Side-chain edits in a minibinder against hemerythrin

A tryptophan on the helical face of the target marked the binding site, with a phenylalanine and a second tryptophan nearby and charged residues farther out. The target was hemerythrin from Pseudomonadota, possibly a single domain of it, and the binder was a 76-residue minibinder. Target and binder were modeled together, so every structure and binding outcome here is a prediction rather than a measurement.

Target sequence: MAHLIWTDQMSTGIAEQDEQHKILIELINRLNDAIQERKDAEILGTVLTELSNYAVHHFGYEEALMDRHGYADTAVHKLEHQTFIEWMAGIKRKLAEEEAAVSAQVINFLRMWVTGHIMKTDRRMGQELSKIAPE

Starting binder: DALRRAIAEFQKEFERLVNSPYVSDRQADLLDRLYRLAMFMVRDGIGGDEESQVQFFERFSARLREILEEKERRHQ

Folding the sequences together gives this model.
């Protein structure tokens, strides 16, 4: 499957957020490569753990920023983060049960979720926070 | 059966929040994406065994109730 590529249209206007999004995309592409190369469950589990850990770190950044600024959509945005992390945990459990279920379907979902989250949820955050944080 | 009840309760709480006068069209769109993710987990069995999925929907329902209660409290 082709790599997910960061483009300037994905920019939220917050440079640190954009850099973290590029790292998330890189990790998703590493998982895709591992699946295409038919890596074993241990290697796939390692890549999934790295992706999950970075997602937690990245979401922590966004949540702290939202809390500090009193962002109106914080609770719903955090719920979106929580749901993704729980989904990732489910994938890791499925892999540990030796189901060969880490597949193109999982990669397609990750691409869809990350693109949608960045393009809609995080960009809205960036637009609203620029109105609150003075120049 | 327990899963079906947990999903039904989740769907009820989702509708209460989305149809609430305290939720903007923007927030409803965010909630719709969350709804689709939750239902995707059930459809594809990614959320683990039935008990794990029940717990997921129960936690999700509780979070939706908390959000609505907070919005109502802020409006009063």
């Amino acid at each position: 499957m082709a790599h997910l590529i960061w483009t300037d249209q994905m920019s939220t206007g917050i440079a640190e957020q954009d850099e973290q999004h590029k790292i998330l995309i890189e990790l998703i592409n590493r998982l895709n490569d591992a699946i295409q190369e038919r890596k074993d469950a241990e290697i796939l589990g390692t890549v999934l753990t790295e992706l999950s850990n970075y997602a937690v770190h990245h979401f922590g950044y966004e949540e702290a920023l939202m809390d500090r600024h009193g962002y109106a959509d914080t609770a719903v945005h955090k719920l979106e983060h929580q749901t993704f992390i729980e989904w990732m945990a489910g994938i890791k459990r499925k892999l540990a049960e030796e189901e060969a279920a880490v597949s193109a379907q999982v990669i397609n979902f990750l691409r869809m979720w990350v693109t949608g989250h960045i393009m809609k949820t995080d960009r809205r955050m960036g637009q609203e926070l620029s109105k609150i944080a003075p120049e | 059966d327990a899963l079906r009840r947990a999903i039904a309760e989740f769907q009820k709480e989702f509708e209460r929040l989305v149809n609430s006068p305290y939720v903007s069209d923007r927030q409803a769109d965010l909630l719709d994406r969350l709804y689709r993710l939750a239902m995707f987990m059930v459809r594809d069995g990614i959320g683990g065994d039935e008990e794990s999925q029940v717990q997921f929907f129960e936690r999700f329902s509780a979070r939706l109730r908390e959000i609505l209660e907070e919005k109502e409290r802020r409006h009063q």

That tryptophan, target W87, initially lay against binder M41 and I46. The binder's second helix ran from target D73 past V76 and E80 to F109, while its third helix met A75, L79, T83 and E86. Each round edited the template, meaning the best design so far, and was compared with it.

Round 1 combined L37V in the second helix with R59K in the third, and the predicted stability of the complex was about unchanged. Binder L37 had packed against target T83, F109 and W113; the shorter valine kept the aromatic partners but lost T83. Lysine preserved the salt bridge that binder R59 had made with target E86. Both edits retained the original chemistry, which probably explained the tolerance. Neither was carried forward.

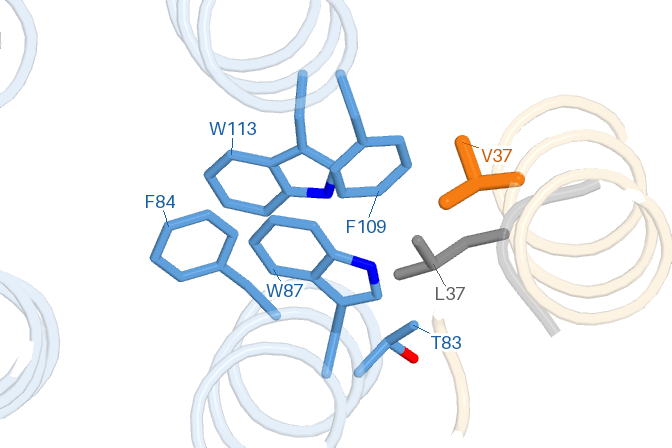
L37V beside target T83, W87, F109 and W113, with the old side chain gray, the new one orange and the target's residues blue. In every panel, a dashed line is a polar contact in that particular model; the text counts only contacts that most of the models share.

Round 2 introduced L31S in the second helix, which made the design less likely to bind, by the model. The leucine had rested on target V76, and the serine variant could not be placed reliably on the target. A small polar side chain was presumably a poor substitute in this hydrophobic pairing. The template kept L31.

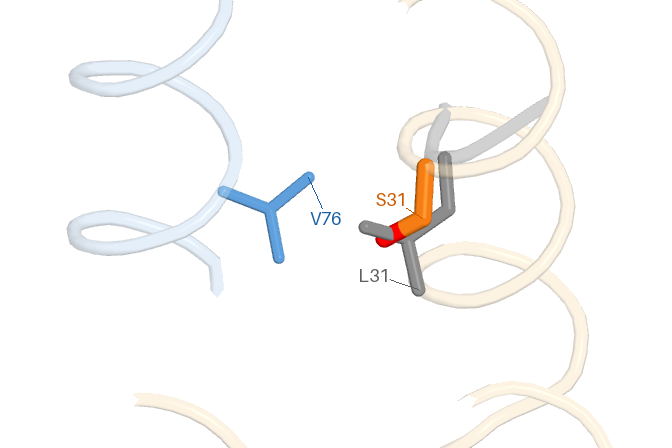
L31S near target V76, with the variant laid onto the earlier design's pose.

In round 3, L34D left the modeled likelihood of binding much the same. This second-helix leucine had packed on target L79 and E80. Aspartate lost L79 and put a negative charge close to E80, normally an unfavorable arrangement. Elsewhere, binder F56 reached target W87 and binder R63 hydrogen-bonded to target Q82, while binder I46 left W87. The gains may have offset the losses, and the edit was not kept.

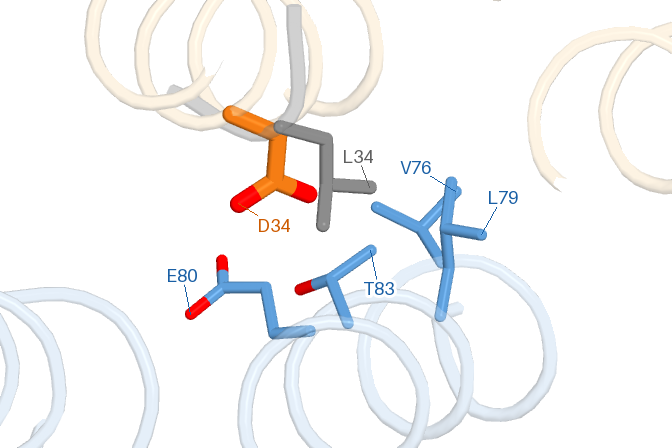
L34D among target V76, L79, E80 and T83.

Round 4 tested F40W, with no appreciable effect on predicted binding. Phenylalanine, late in the second helix, had touched target F109, and the larger indole covered M112 as well. There was evidently room for a bigger ring, but the extra contact brought no clear benefit, so F40 stayed.

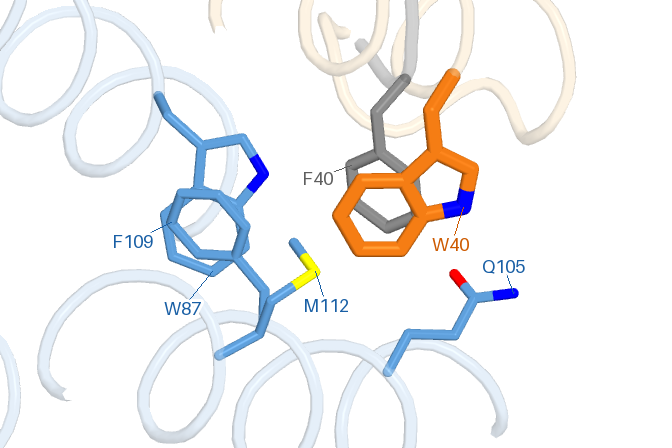
F40W with target W87, Q105, F109 and M112.

The round 5 pair, L34K and R59Y, was predicted to destabilize the complex. The edits replaced the leucine lying on target L79 and E80 and removed the charge that paired with target E86. No dependable binding arrangement emerged, so any attraction between the new lysine and E80 could not be assessed. The loss could not be assigned to either edit, and both were dropped.

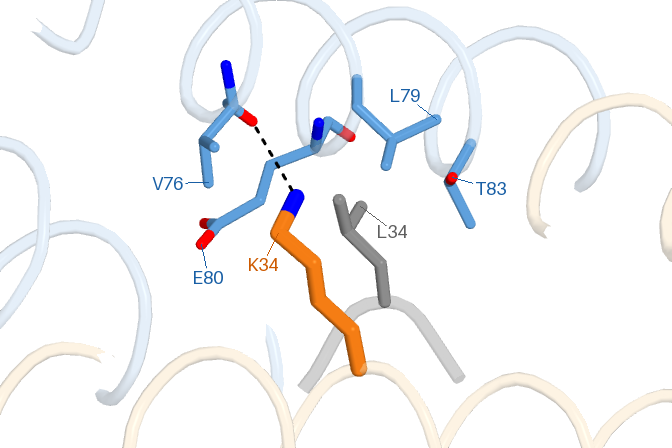
L34K near target V76, L79, E80 and T83.

Round 6 paired R33A with S52W, and the design was about as likely to bind as the template, by the model. In the second helix, alanine gave up the arginine's salt bridge to target E80 and only grazed K120. In the third, serine had scarcely reached target R93, whereas tryptophan lay across E86, W87 and G90. Binder L34 also gained target T83, and binder I46 gained target F109. The added packing may have compensated for the lost bridge, though neither edit was tested alone. The template was unchanged.

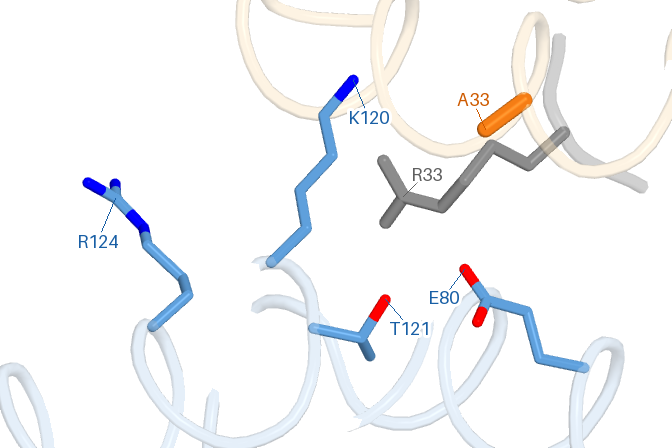
R33A with target E80, K120, T121 and R124.

Round 7 made the single edit R33K, which the model expected to destabilize the complex. Arginine had paired with target E80, and although lysine kept the positive charge, the variant's position on the target became uncertain. Charge alone therefore seemed insufficient; arginine's longer reach and broad hydrogen-bonding tip may have mattered. R33 was retained.

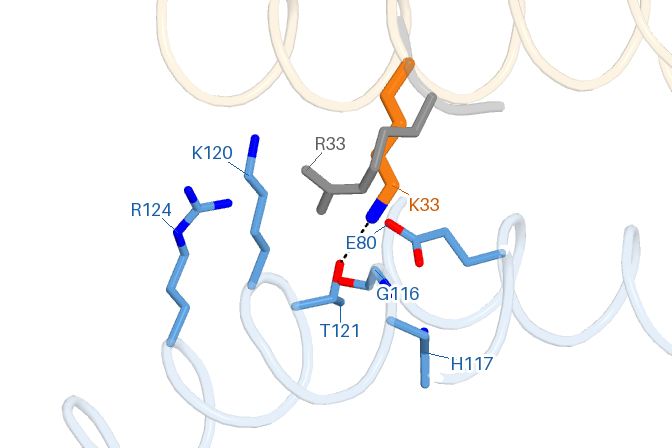
R33K beside target E80, G116, H117, K120, T121 and R124.

With L30F in round 8, predicted stability stayed roughly level. This second-helix leucine had packed on target D73, V76 and T121, and phenylalanine kept those partners while adding R124. As at binder position 40, greater bulk extended the contact without a clear advantage, and the edit was set aside.

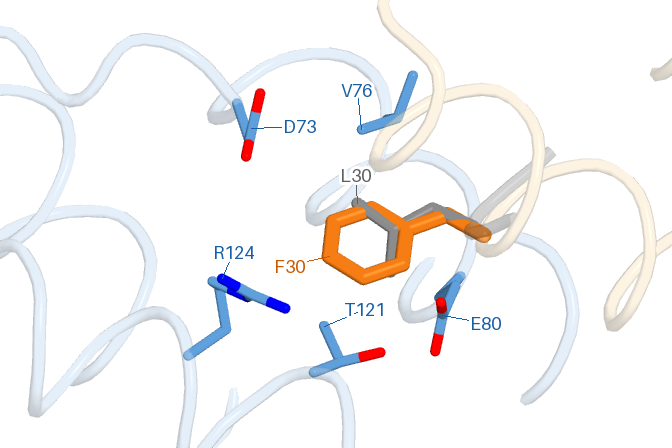
L30F among target D73, V76, E80, T121 and R124.

Round 9 tried F56K in the third helix, and binding was predicted to be neither more nor less likely. The ring had covered target T83 and E86. Lysine touched only E86 and formed no salt bridge despite the opposite charge. Binder L34 picked up target T83, while binder F60 lost target L79. The ring appeared dispensable in this template, but lysine offered no gain and was not adopted.

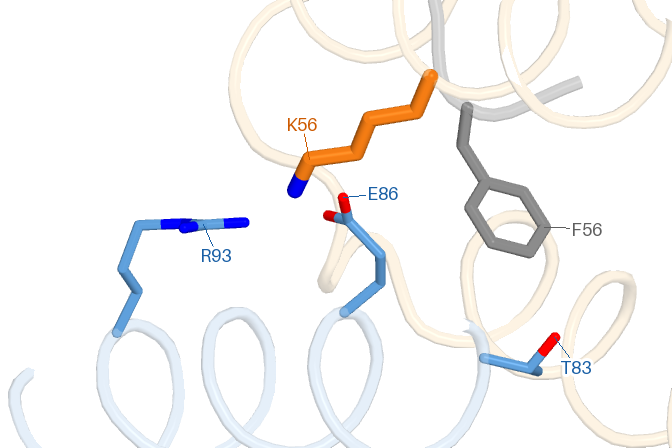
F56K near target T83, E86 and R93.

Round 10 brought R26H and L30I together in the second helix, and the design became far more likely to bind, by the model. Binder R26 had formed a salt bridge with target D73 but also pressed against the like-charged R124. Histidine, shorter and mostly neutral, gave up the bridge and packed on target T121 and R124. Isoleucine kept target V76 and T121 and exchanged D73 for E80. Farther along, binder L34, L37 and I46 gained target T83, W87 and G90, respectively, while binder F56 lost T83. Relief of charge repulsion and a better-seated helix were plausible causes, but the contributions of the edits could not be separated. Both entered the template.

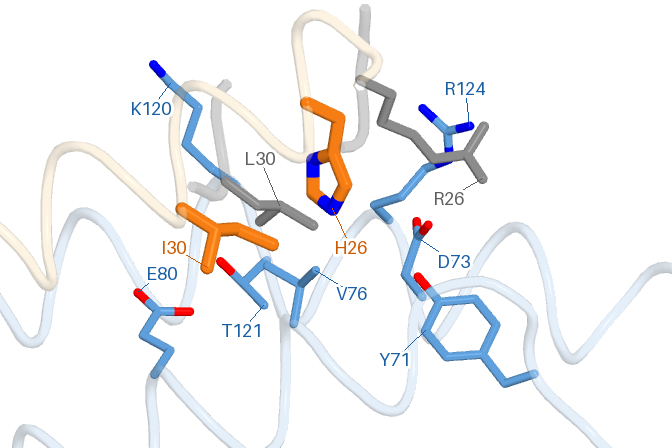
R26H and L30I with target Y71, D73, V76, E80, K120, T121 and R124.

In round 11, R33I with F56H was predicted to destabilize the complex severely. In the new template, binder R33 bridged to target E80, packed along G116 and K120, and hydrogen-bonded to T121, while binder F56 rested on target E86. The variant had no trustworthy placement. Isoleucine could make neither of the arginine's polar interactions, a likely cost, although the histidine may also have contributed. Both edits were discarded.

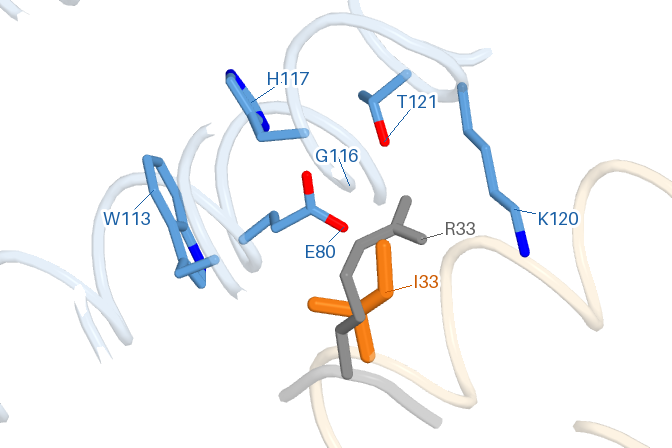
R33I beside target E80, W113, G116, H117, K120 and T121.

Round 12 reversed charges in the second helix with D29R and R36E, lowering the modeled likelihood of binding. Binder D29 had formed a salt bridge with target K120, whereas arginine, now matching that lysine's charge, held no lasting contact. Binder position 36 had no consistent target partner before or after. The lost bridge was the more visible explanation, though it was not isolated, and the template stood.

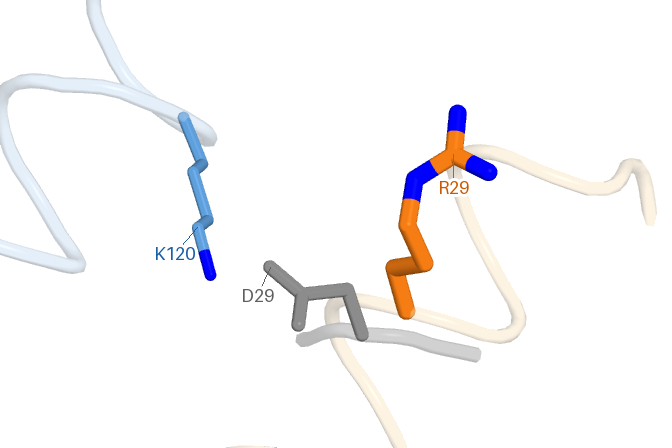
D29R near target K120.

R33N, in round 13, made the design less likely to bind, by the model. Asparagine only brushed target E80 and W113, losing the arginine's salt bridge to E80, hydrogen bond to T121 and packing on G116 and K120. A short, neutral amide apparently could not span these partners. As with lysine, a polar replacement was not enough, and arginine stayed.

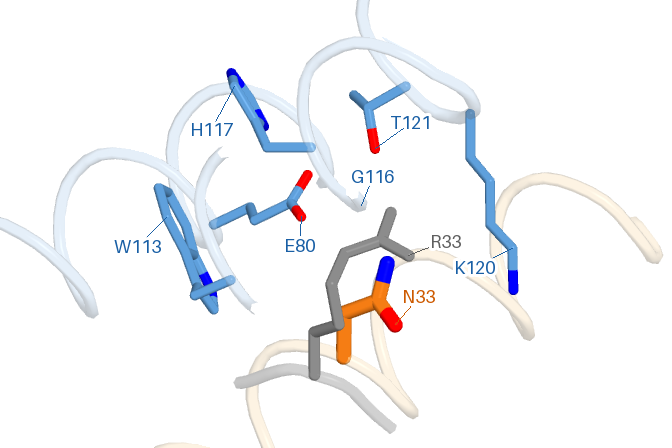
R33N among target E80, W113, G116, H117, K120 and T121.

Round 14 examined H26L, and the complex was predicted to be less stable. Histidine had packed on target T121 and R124; leucine kept R124 but traded T121 for K120. Since leucine was also uncharged, merely avoiding repulsion from R124 did not seem sufficient. A flat, polar ring may have suited these charged surroundings better, and H26 was kept.

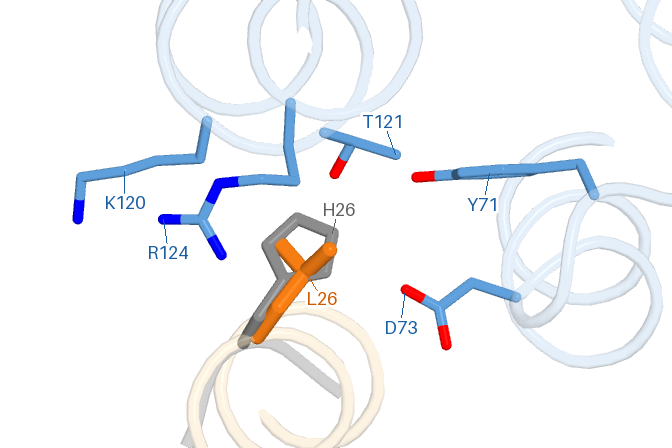
H26L with target Y71, D73, K120, T121 and R124.

In round 15, F40Y was predicted to stabilize the complex. Phenylalanine had packed on target F109, yet tyrosine showed no persistent target contact, and binder I67 lost a contact with target V76. The edit added a hydroxyl capable of hydrogen bonding, but the contacts did not explain the gain. Y40 joined the template.

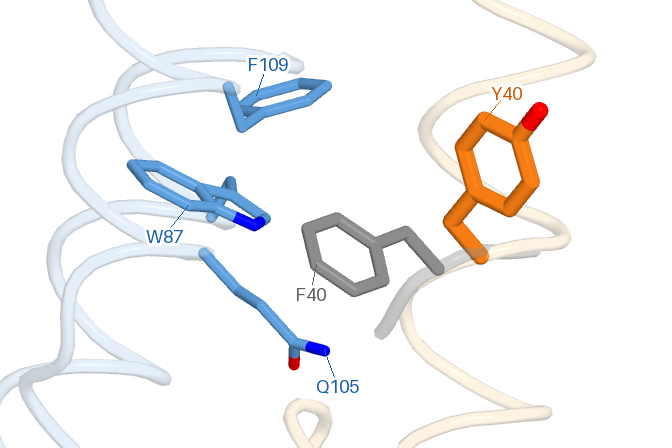
F40Y beside target W87, Q105 and F109.

Round 16 introduced D44E at the end of the second helix, and the model made binding far more likely. Aspartate had only skimmed target K94, whereas glutamate, one methylene longer, packed on target Q105. Binder R33 gained packing and a backbone hydrogen bond at target G116 and no longer lay close to the charge of target K120. Binder L34 reached target W87, while binder L37 lost target T83 and binder M41 lost target E86. With the charge unchanged, the extra length may have let the helix settle differently along the site. The edit was carried forward.

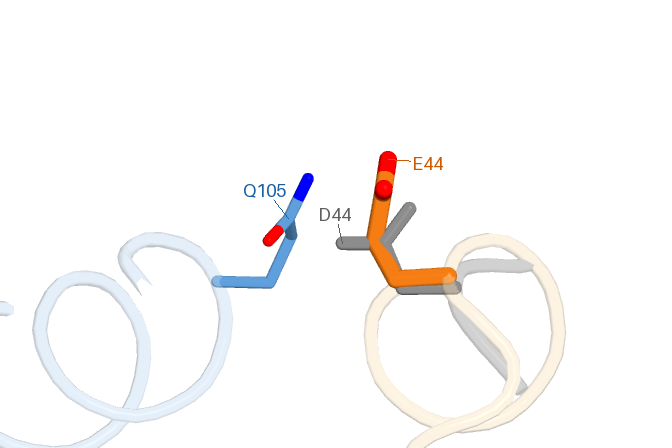
D44E near target Q105, with the old binder laid onto the new pose.

The best design overall carried R26H, L30I, F40Y and D44E. It was predicted to be far more likely to bind than the starting design, and its interface was modeled with confidence. In this complex, binder Y40 packed on target Q105, F109 and M112 and hydrogen-bonded to the backbone of Q105.

Final binder: DALRRAIAEFQKEFERLVNSPYVSDHQADILDRLYRLAMYMVREGIGGDEESQVQFFERFSARLREILEEKERRHQ

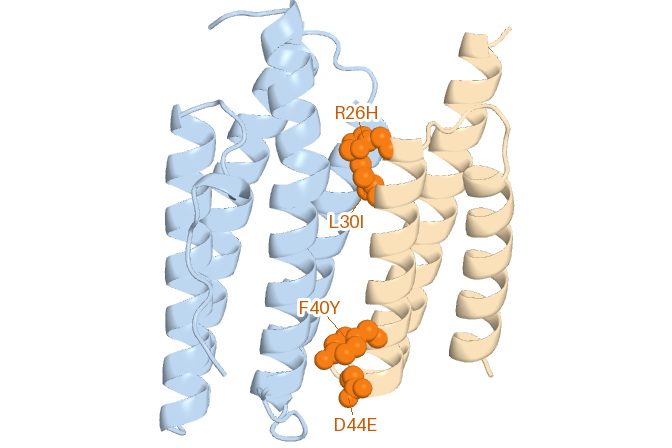
The whole final complex, with the target pale blue, the binder pale orange and the side chains that differ from the start as orange spheres.

Overall, the predictions favored a binder whose second helix laid hydrophobic side chains along the target: I30 and L31 on target V76, and L37 and M41 on the aromatic patch around target W87 and F109. Among these they favored arginine at binder position 33, reaching target E80, G116 and T121; its removal was tolerated only as alanine alongside S52W. Toward the ends of the helix, they preferred histidine at 26 beside target R124, tyrosine at 40 and glutamate at 44 near target Q105, and probably an acid at 29 for target K120. The third helix added packing on target L79 and a positive charge at 59 for target E86, supplied by either arginine or lysine.

The predictions argued against serine at binder position 31, leucine at 26, and lysine or asparagine at 33. They also disfavored the pairs L34K with R59Y, R33I with F56H, and D29R with R36E. Larger rings at 30 and 40 added contact without a predicted gain, suggesting that this target favored suitable reach and polarity over bulk.